How do you get a small protein to hold on to a surface that is strongly charged in one place and greasy just beside it? That is the problem posed by this site on 5-formyltetrahydrofolate cyclo-ligase from Prevotellaceae. It has a cluster of arginines, a patch where nonpolar side chains mingle with an aspartate and exposed backbone, and a stretch of strand carrying proline, phenylalanine and methionine. A binder has to make up for the water it strips from the polar groups while fitting closely against the rest.

Target sequence: MKNETQAAKQALRELIRRRKREHTAEELATLSAEVIGRLTAHPRMQAARTILLYCSLPDEVDTHGCIARLHAEGKTVLLPKVADGERLELRRYTGHESMQPGAFGIMEPTGPAYLRPLDIDVAVVPGMSFDAHGNRLGRGKGYYDRLLARFAHTYKIGICFDFQKTDRVPCEATDQPMDEVL

Starting design, a minibinder of 94 residues: MSRLLQLLEEKKVEEAEKLIEEFAERAGVDIVPEIQDAVFNLFYLAEKYNLPQEKKEEVFDGLFDRMADMGDEEIREFAQEEGRKLKYKVLELQ

This is the structural model for those sequences.
């Protein structure tokens, strides 16, 4: 039943929020370095020319150093921004000046809009939870599911802390699976 | 030092979550998980930036009192602004 799936999703979100909150900032930073190390060593990331990343919250895998490093290597780095209502737009990272403070102390991208989504080689996707089948649980707003539906050919890498992984993510037909979870 | 900050520093996660739930109930606010996320993220920023205790107390003392008459959207904007102020306080210390 759809109500049972939504209840299971909510229960999993509550569990993951508790796990995050039981870690210190230093523990999360250490775990982030491990995940980012695996990400940057990944052959698809090394080969990619255009990469969609995200502006991490303090309780997510920390992408900020990775964004700057990939840009310095000459890659096109795209970042999502919530626009008018509830959809995500893509903005190109052009350097530190293309970021500004936003919600919850998170830097928001202010760079030029990116209008060629078919050119995106890799999307690095956050989530509340992932399973080994590539299923993703989001925060419940559907932002990434709608965005990724436009990128049928983009290689999708889900990243999270290891404690966010589960045996089975409750799924619906509109949920967009990852090609790989690191 | 506020009770909220004390609970956060002592890693009494369940007690901090309950304190926020009690505030949300009294204030008639429907966005409990979002407020909890905002409070914990402010604390993570304070820890990440190694803020002096006096500055942490400025952020967290009376936090609920400042939000008490706000609606959901006002609280979201308030939390955003507190995060911005935290970053600029760190820059002033550097």
């Amino acid at each position: 039943m759809k109500n049972e799936t939504q209840a299971a999703k909510q229960a999993l979100r509550e569990l993951i929020r508790r796990r995050k909150r039981e870690h210190t900032a230093e523990e999360l930073a250490t775990l982030s370095a491990e995940v980012i190390g695996r990400l940057t060593a990944h052959p698809r990331m090394q080969a990619a020319r255009t990469i969609l990343l995200y502006c991490s919250l303090p309780d997510e895998v920390d992408t900020h150093g990775c964004i700057a490093r990939l840009h310095a290597e000459g890659k096109t780095v795209l970042l999502p921004k919530v626009a008018d209502g509830e959809r995500l737009e893509l903005r190109r990272y052009t350097g530190h000046e293309s970021m500004q403070p936003g919600a919850f102390g998170i830097m928001e991208p202010t760079g030029p809009a990116y209008l060629r989504p078919l050119d995106i080689d890799v999307a690095v996707v956050p989530g509340m939870s992932f399973d080994a089948h590539g299923n993703r649980l989001g925060r419940g707003k559907g932002y990434y599911d709608r965005l990724l539906a436009r990128f049928a050919h983009t290689y999708k890498i889900g990243i999270c802390f290891d404690f966010q992984k589960t045996d089975r993510v409750p799924c619906e037909a509109t949920d967009q699976p990852m090609d790989e979870v690191l | 030092m506020s009770r909220l900050l004390q609970l956060l520093e002592e890693k009494k996660v369940e007690e901090a979550e309950k304190l926020i739930e009690e505030f949300a109930e009294r204030a008639g606010v429907d966005i409990v998980p979002e407020i909890q996320d905002a409070v914990f993220n402010l604390f993570y920023l304070a820890e990440k930036y190694n803020l002096p205790q006096e500055k942490k107390e400025e952020v967290f003392d009376g936090l609920f009192d400042r939000m008490a008459d706000m609606g959901d959207e006002e609280i979201r904007e308030f939390a955003q602004e507190e995060g911005r102020k935290l970053k600029y306080k760190v820059l002033e210390l550097q």

Every structure here, and every verdict on whether binding rises, falls or holds, is computed rather than measured. Each mutant is built on the best design so far, the working design, and ranked against it.

In the starting model, the binder's second helix faces target Arg18, Arg21 and Glu22. Its third helix runs from the arginines to the patch around target Ala25, Leu28, Pro58 and Asp59, and its sixth helix lies against the strand from target Pro101 to Phe104.

Mutant p.Glu17Leu/p.Glu34Asp has lower predicted affinity than the starting design. Binder Glu17 forms salt bridges with target Arg18 and Arg21, while binder Glu34 only grazes target Lys141. The mutant cannot be placed reliably on the target, so its contacts are unknown. Leucine has no charge to offer the arginines, which makes it the likelier culprit, but the edits are not tested apart.

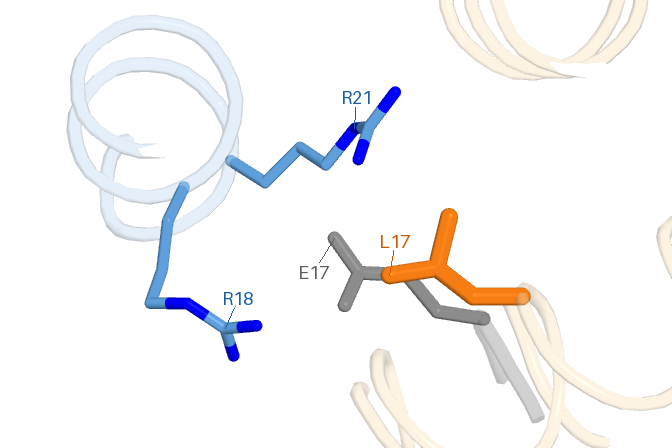
The p.Glu17Leu edit beside target Arg18 and Arg21, with the old side chain in gray, the new one in orange and target residues in blue. These views use one predicted model apiece and draw its polar contacts as dashes; only those that persist from model to model count as bonds in the text.

Were the binder to take on p.Gln36Trp, the predicted result would be a large loss of binding. Gln36, on the binder's third helix, just brushes target Arg21, and the tryptophan version yields no trustworthy model of the complex. A light contact need not mean spare room, and the big, rigid indole may crowd the arginine.

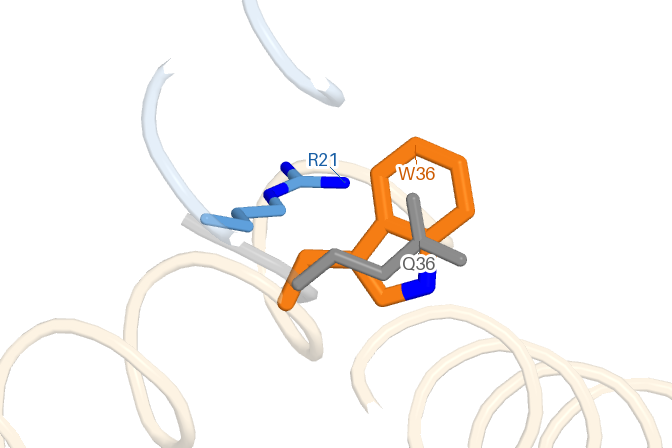
The p.Gln36Trp edit near target Arg21, with the mutant overlaid on the working design's pose.

Incorporating p.Phe40Glu/p.Tyr44Asn is expected to reduce affinity sharply. Binder Phe40 rests against target Arg21. Binder Tyr44 covers target Ala25, Leu28 and Asp59 and hydrogen-bonds to the backbone of target Lys20 and His23. How the mutant would sit is uncertain, but trading both rings for smaller polar groups probably gives up much of the third helix's packing.

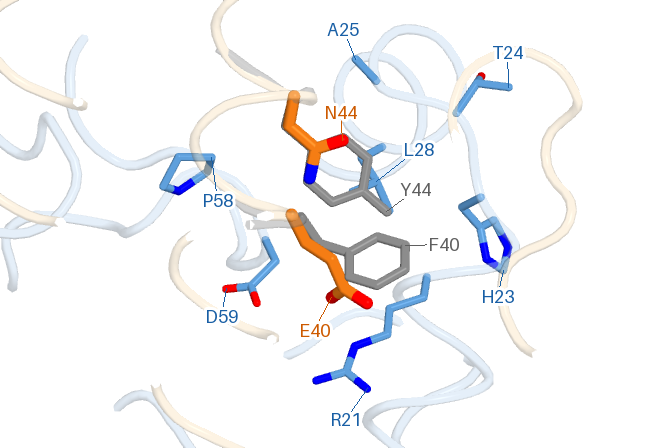
The p.Phe40Glu/p.Tyr44Asn edits overlaid on the working design's pose, near target Arg21, Ala25, Leu28 and Asp59.

Here is the computed call for p.Gln36Met: binding is down. Methionine replaces the amide that skims target Arg21 with a flexible, nonpolar thioether, and no dependable pose emerges. It does less harm than tryptophan, but since it is about as large as glutamine, bulk alone is unlikely to be the whole story.

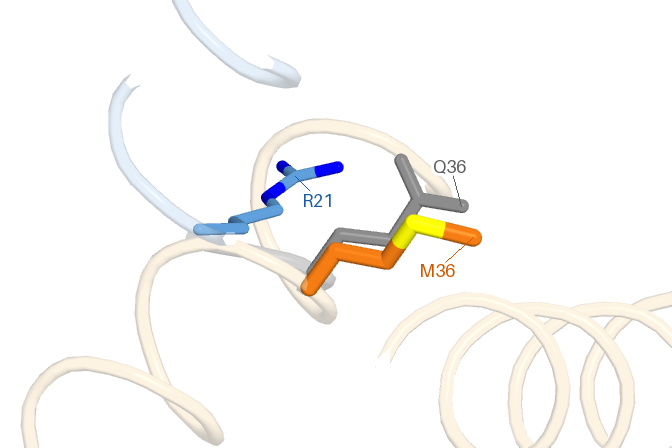
The p.Gln36Met edit next to target Arg21.

For mutant p.Lys87Arg, predicted affinity is higher than the working design's. On the binder's sixth helix, Lys87 hardly reaches target Met107, whereas arginine lies against both Met107 and Pro101 of the target. Elsewhere, binder Tyr44 picks up contact with target Pro58. The charge is unchanged, so the gain plausibly comes from arginine's longer reach and its flat guanidinium group, which can rest on nonpolar surfaces. The edit joins the working design.

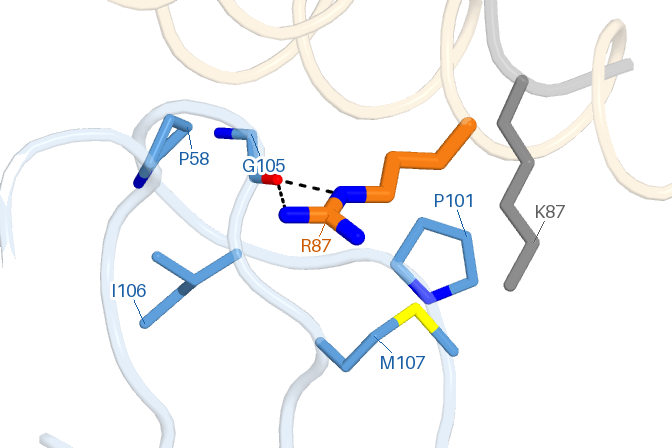
The p.Lys87Arg edit with target Pro58, Pro101, Gly105, Ile106 and Met107.

If the binder took on p.Tyr44Leu, the modelled result would be a large improvement in binding. Leucine gives up the hydrogen bonds to the backbone of target Lys20 and His23 but keeps the packing against target Ala25, Leu28, Pro58 and Asp59. Meanwhile binder Lys11, in a loop, gains hydrogen bonds to the backbone of target Arg21 and His23, and binder Val13 meets target Arg18. The more compact side chain seems to fill the patch while letting its neighbours settle in, so losing a hydrogen bond can be a good trade. Leu44 is carried forward with Arg87.

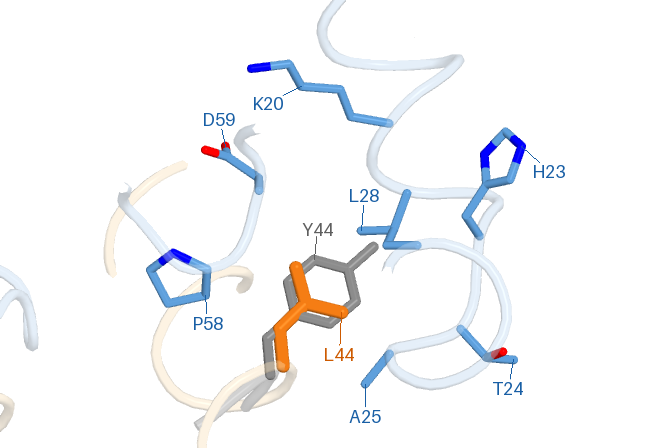
The p.Tyr44Leu edit among target Lys20, His23, Ala25, Leu28, Pro58 and Asp59.

Introducing p.Val13Lys is predicted to cut affinity severely. Val13, on the binder's second helix, nestles among target Arg18, Arg21 and Glu22. The mutant has no reliable pose to inspect, but a long, positively charged side chain is probably a poor fit between arginines, even with a glutamate nearby.

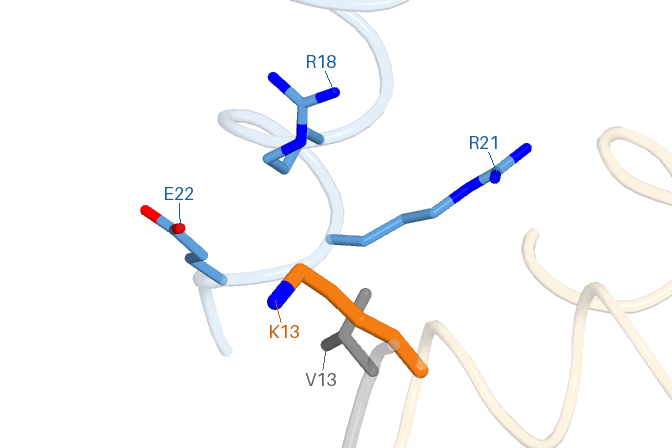
The p.Val13Lys edit facing target Arg18, Arg21 and Glu22.

The call for p.Leu44Ala is that predicted binding is far down. Alanine's methyl group is unlikely to span target Ala25, Leu28, Pro58 and Asp59 as leucine does, and the complex is no longer modelled with confidence. Being small and nonpolar is apparently not enough, because the side chain also has to fill the space.

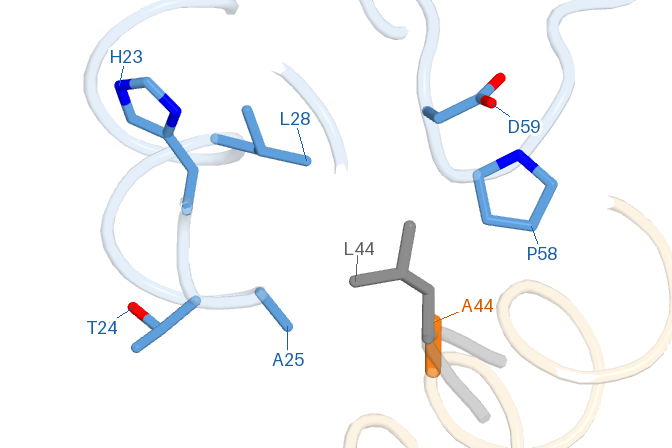
The p.Leu44Ala edit over target Ala25, Leu28, Pro58 and Asp59.

Mutant p.Asp37Asn has much lower computed affinity than the working design. Asp37, on the binder's third helix, leans on target Arg17 and forms salt bridges with target Arg17, Arg21 and Arg139. Asparagine manages only a hydrogen bond to Arg21. Binder Val13 also loses target Arg18, and binder Asn41 loses its hydrogen bond to the backbone of target Asp59. Aspartate and asparagine are nearly the same shape, which points to the charge as what matters, even though it sits close to the like charge of target Asp59.

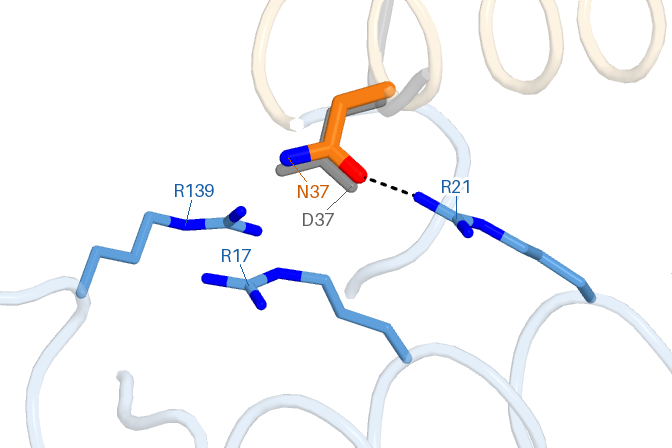
The p.Asp37Asn edit amid target Arg17, Arg21 and Arg139.

Were the binder to adopt p.Leu45Phe, the expected result would be little or no change in binding. Binder Leu45 touches target Pro58 and Gly105, while phenylalanine keeps only Gly105. This third-helix position appears to tolerate either hydrophobic residue, with nothing gained from the ring. The working design keeps leucine.

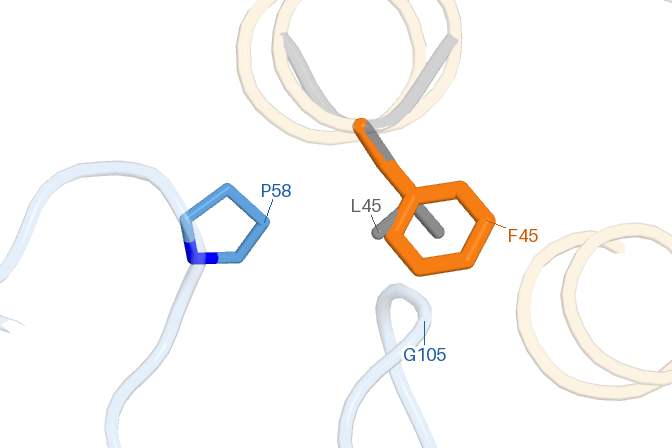
The p.Leu45Phe edit alongside target Pro58 and Gly105.

Incorporating p.Gln36Leu is predicted to reduce affinity. Leucine makes fuller contact with target Arg21 than glutamine does, yet binder Val13 comes away from target Arg18. Pressing on one arginine may disturb the fit nearby. Tryptophan, methionine and leucine all fare worse than glutamine, which suggests that hydrophobic bulk is unwelcome at binder position 36.

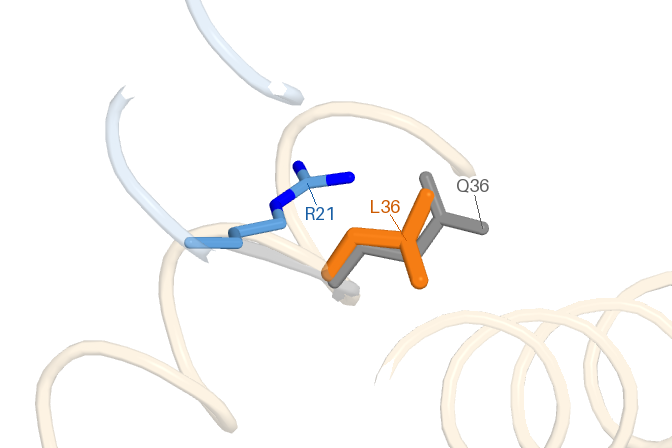
The p.Gln36Leu edit beside target Arg21.

Here is the prediction for p.Asn41Gln/p.Leu44Arg: binding is steeply down. Binder Asn41 fits against target Pro58 and Asp59 and hydrogen-bonds to the latter's backbone, next to the patch that binder Leu44 fills. The mutant's placement is too uncertain to read contacts from. Glutamine may overshoot the hydrogen bond, and arginine would put a charge on a largely nonpolar surface, but the blame cannot be divided between them.

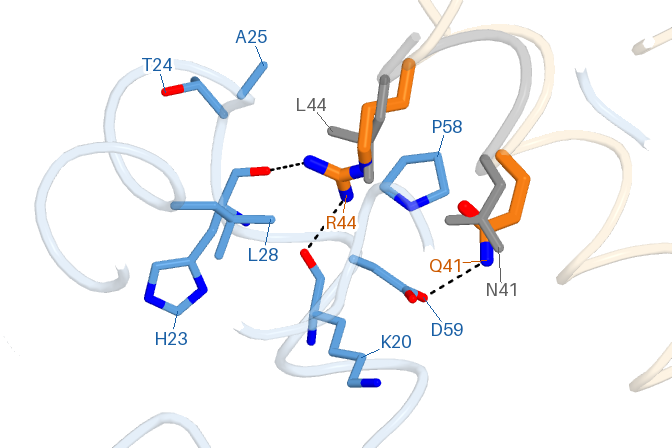
The p.Asn41Gln/p.Leu44Arg edits near target Ala25, Leu28, Pro58 and Asp59.

With mutant p.Leu44His, modelled affinity is far lower than the working design's. Histidine hydrogen-bonds to the backbone of target His23, as tyrosine does, but loses the packing against target Ala25, Leu28, Pro58 and Asp59. Binder Lys11 gives up its backbone hydrogen bonds and returns to target Thr24, and binder Val13 loses target Arg18. Nonpolar fit appears to be worth much more here than a polar bond.

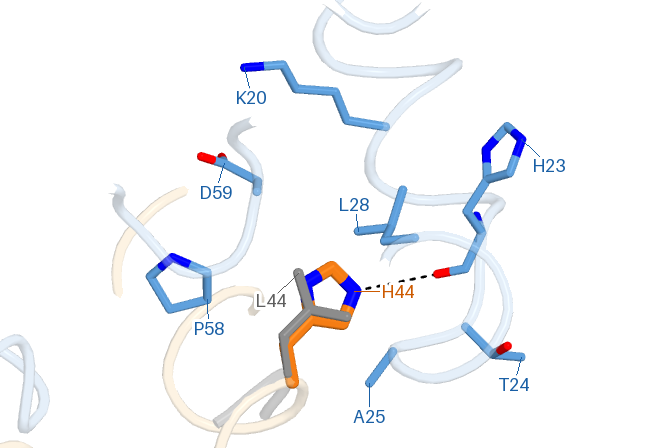
The p.Leu44His edit with target His23, Thr24, Ala25, Leu28, Pro58 and Asp59.

Should the binder take on p.Ala79Leu, the predicted result is an improvement in binding. This sixth-helix position makes only glancing contact with target Phe104, whether it holds alanine or leucine. A larger hydrophobic group near an aromatic ring is chemically reasonable, but the contacts do not explain the gain. Leu79 enters the working design.

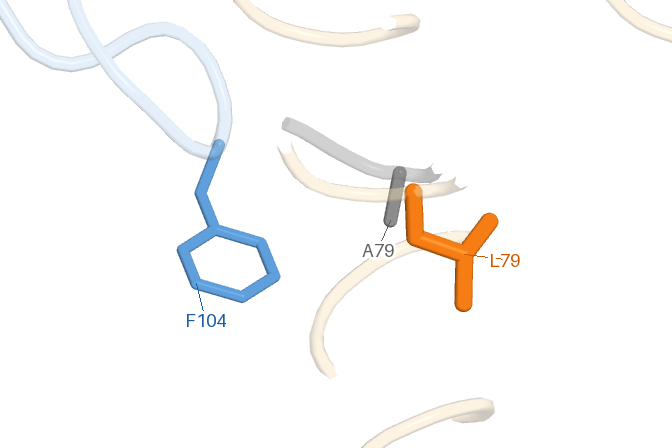
The p.Ala79Leu edit near target Phe104.

Adding p.Pro33Gln/p.Lys48Val is expected to reduce affinity greatly. Binder Pro33 only skims target Arg17 and Arg21, whereas glutamine lies against Arg17 and hydrogen-bonds to it. Further along the third helix, binder Lys48 has a salt bridge to target Asp62, which valine exchanges for a faint touch on target Ala25.

The effects spread. Binder Glu14 gains a salt bridge to target Arg18, but binder Glu34 loses its bridge to target Lys141, and binder Asp37 loses both its packing against target Arg17 and its bridge to target Arg139. The lost ion pairs probably outweigh the new contacts, though either edit could be responsible.

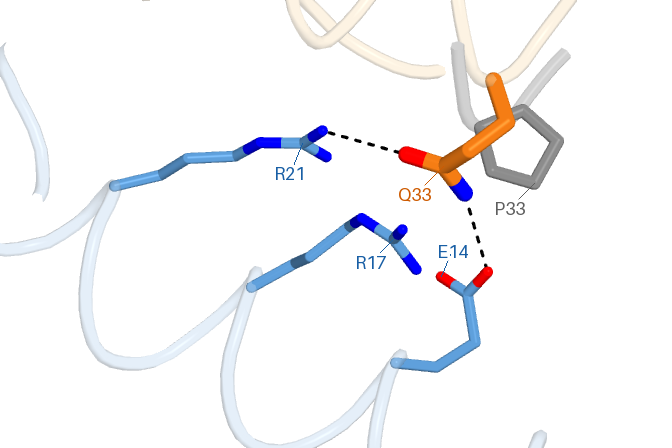
The p.Pro33Gln edit by target Glu14, Arg17 and Arg21.

The computed call for p.Gln36Gly/p.Tyr88Val is that binding is up. Binder Gly36, like the glutamine it replaces, scarcely meets target Arg21, and on the sixth helix Val88 keeps tyrosine's contact with target Pro101. Binder Glu14 gains a salt bridge with target Arg18, while binder Glu47 loses a hydrogen bond to the backbone of target Ala25. Glycine usually costs a helix some stability, but leaving room beside the arginine would fit the other results at position 36. Valine could equally be the source of the gain, and both edits are carried forward.

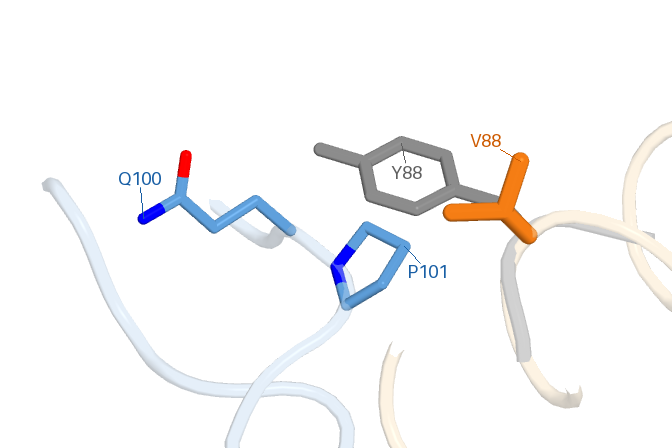
The p.Tyr88Val edit next to target Gln100 and Pro101.

Mutant p.Asp37Asn, made on this updated working design, has lower predicted affinity. Again the salt bridges to target Arg17, Arg21 and Arg139 give way to a hydrogen bond with Arg21. Binder Glu14 stops packing against target Arg18, and binder Arg76 is no longer close to the like charge of target Lys141. That relief may be part of why the penalty is milder this time, but aspartate stays.

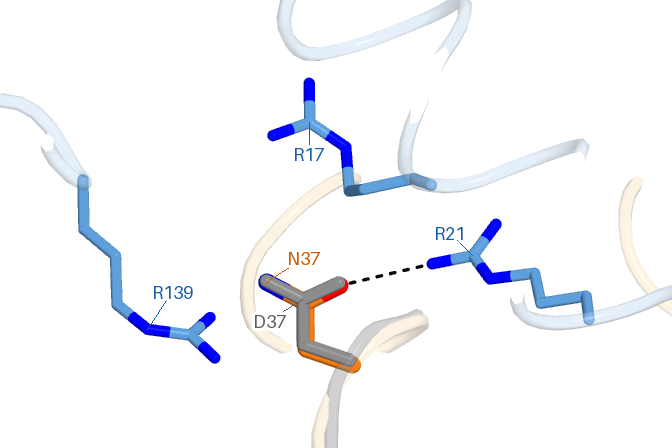
The p.Asp37Asn edit with target Arg17, Arg21 and Arg139.

The best design overall is p.Gln36Gly/p.Tyr44Leu/p.Ala79Leu/p.Lys87Arg/p.Tyr88Val. Its predicted binding ranks far above the starting design's, and its interface is modelled with confidence.

Final sequence: MSRLLQLLEEKKVEEAEKLIEEFAERAGVDIVPEIGDAVFNLFLLAEKYNLPQEKKEEVFDGLFDRMADMGDEEIREFLQEEGRKLRVKVLELQ

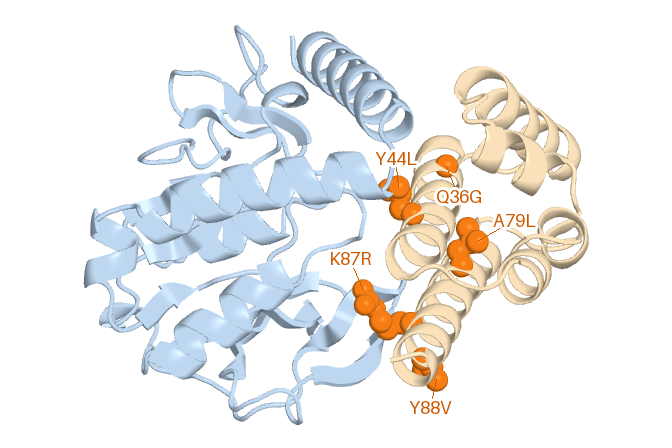
The whole final complex, with the target in pale blue, the binder in pale orange and the side chains that differ from the start as orange spheres.

So what does this target want from a binder? At the arginine cluster, the predictions favor negative charge backed by nonpolar packing. Binder Asp37 is the clearest case, pairing with target Arg17, Arg21 and Arg139. Binder Glu14 and Glu17 both pair with target Arg18, and binder Val13 and Phe40 lie against target Arg21.

At the patch formed by target Ala25, Leu28, Pro58 and Asp59, they favor a medium-sized aliphatic side chain, with leucine well ahead of tyrosine, histidine and alanine at binder position 44. Polar contacts belong around the rim, where binder Lys11 and Asn41 bond to the target's backbone and binder Lys48 pairs with target Asp62.

Along the strand, they favor arginine over lysine at binder position 87, where in the final model it spans target Pro101 and Met107 and hydrogen-bonds to the backbone of target Gly105. Binder Gln80, Arg84, Val88 and Leu91 cover more of that stretch, and leucine outranks alanine at binder position 79.

As for what to avoid in the binder, the predictions argue against neutralizing Asp37, putting lysine at position 13, adding hydrophobic bulk at position 36, and making position 44 tiny or polar. More tentatively, since the evidence comes from paired edits, they favor leaving Glu17, Pro33, Phe40, Asn41 and Lys48 in place.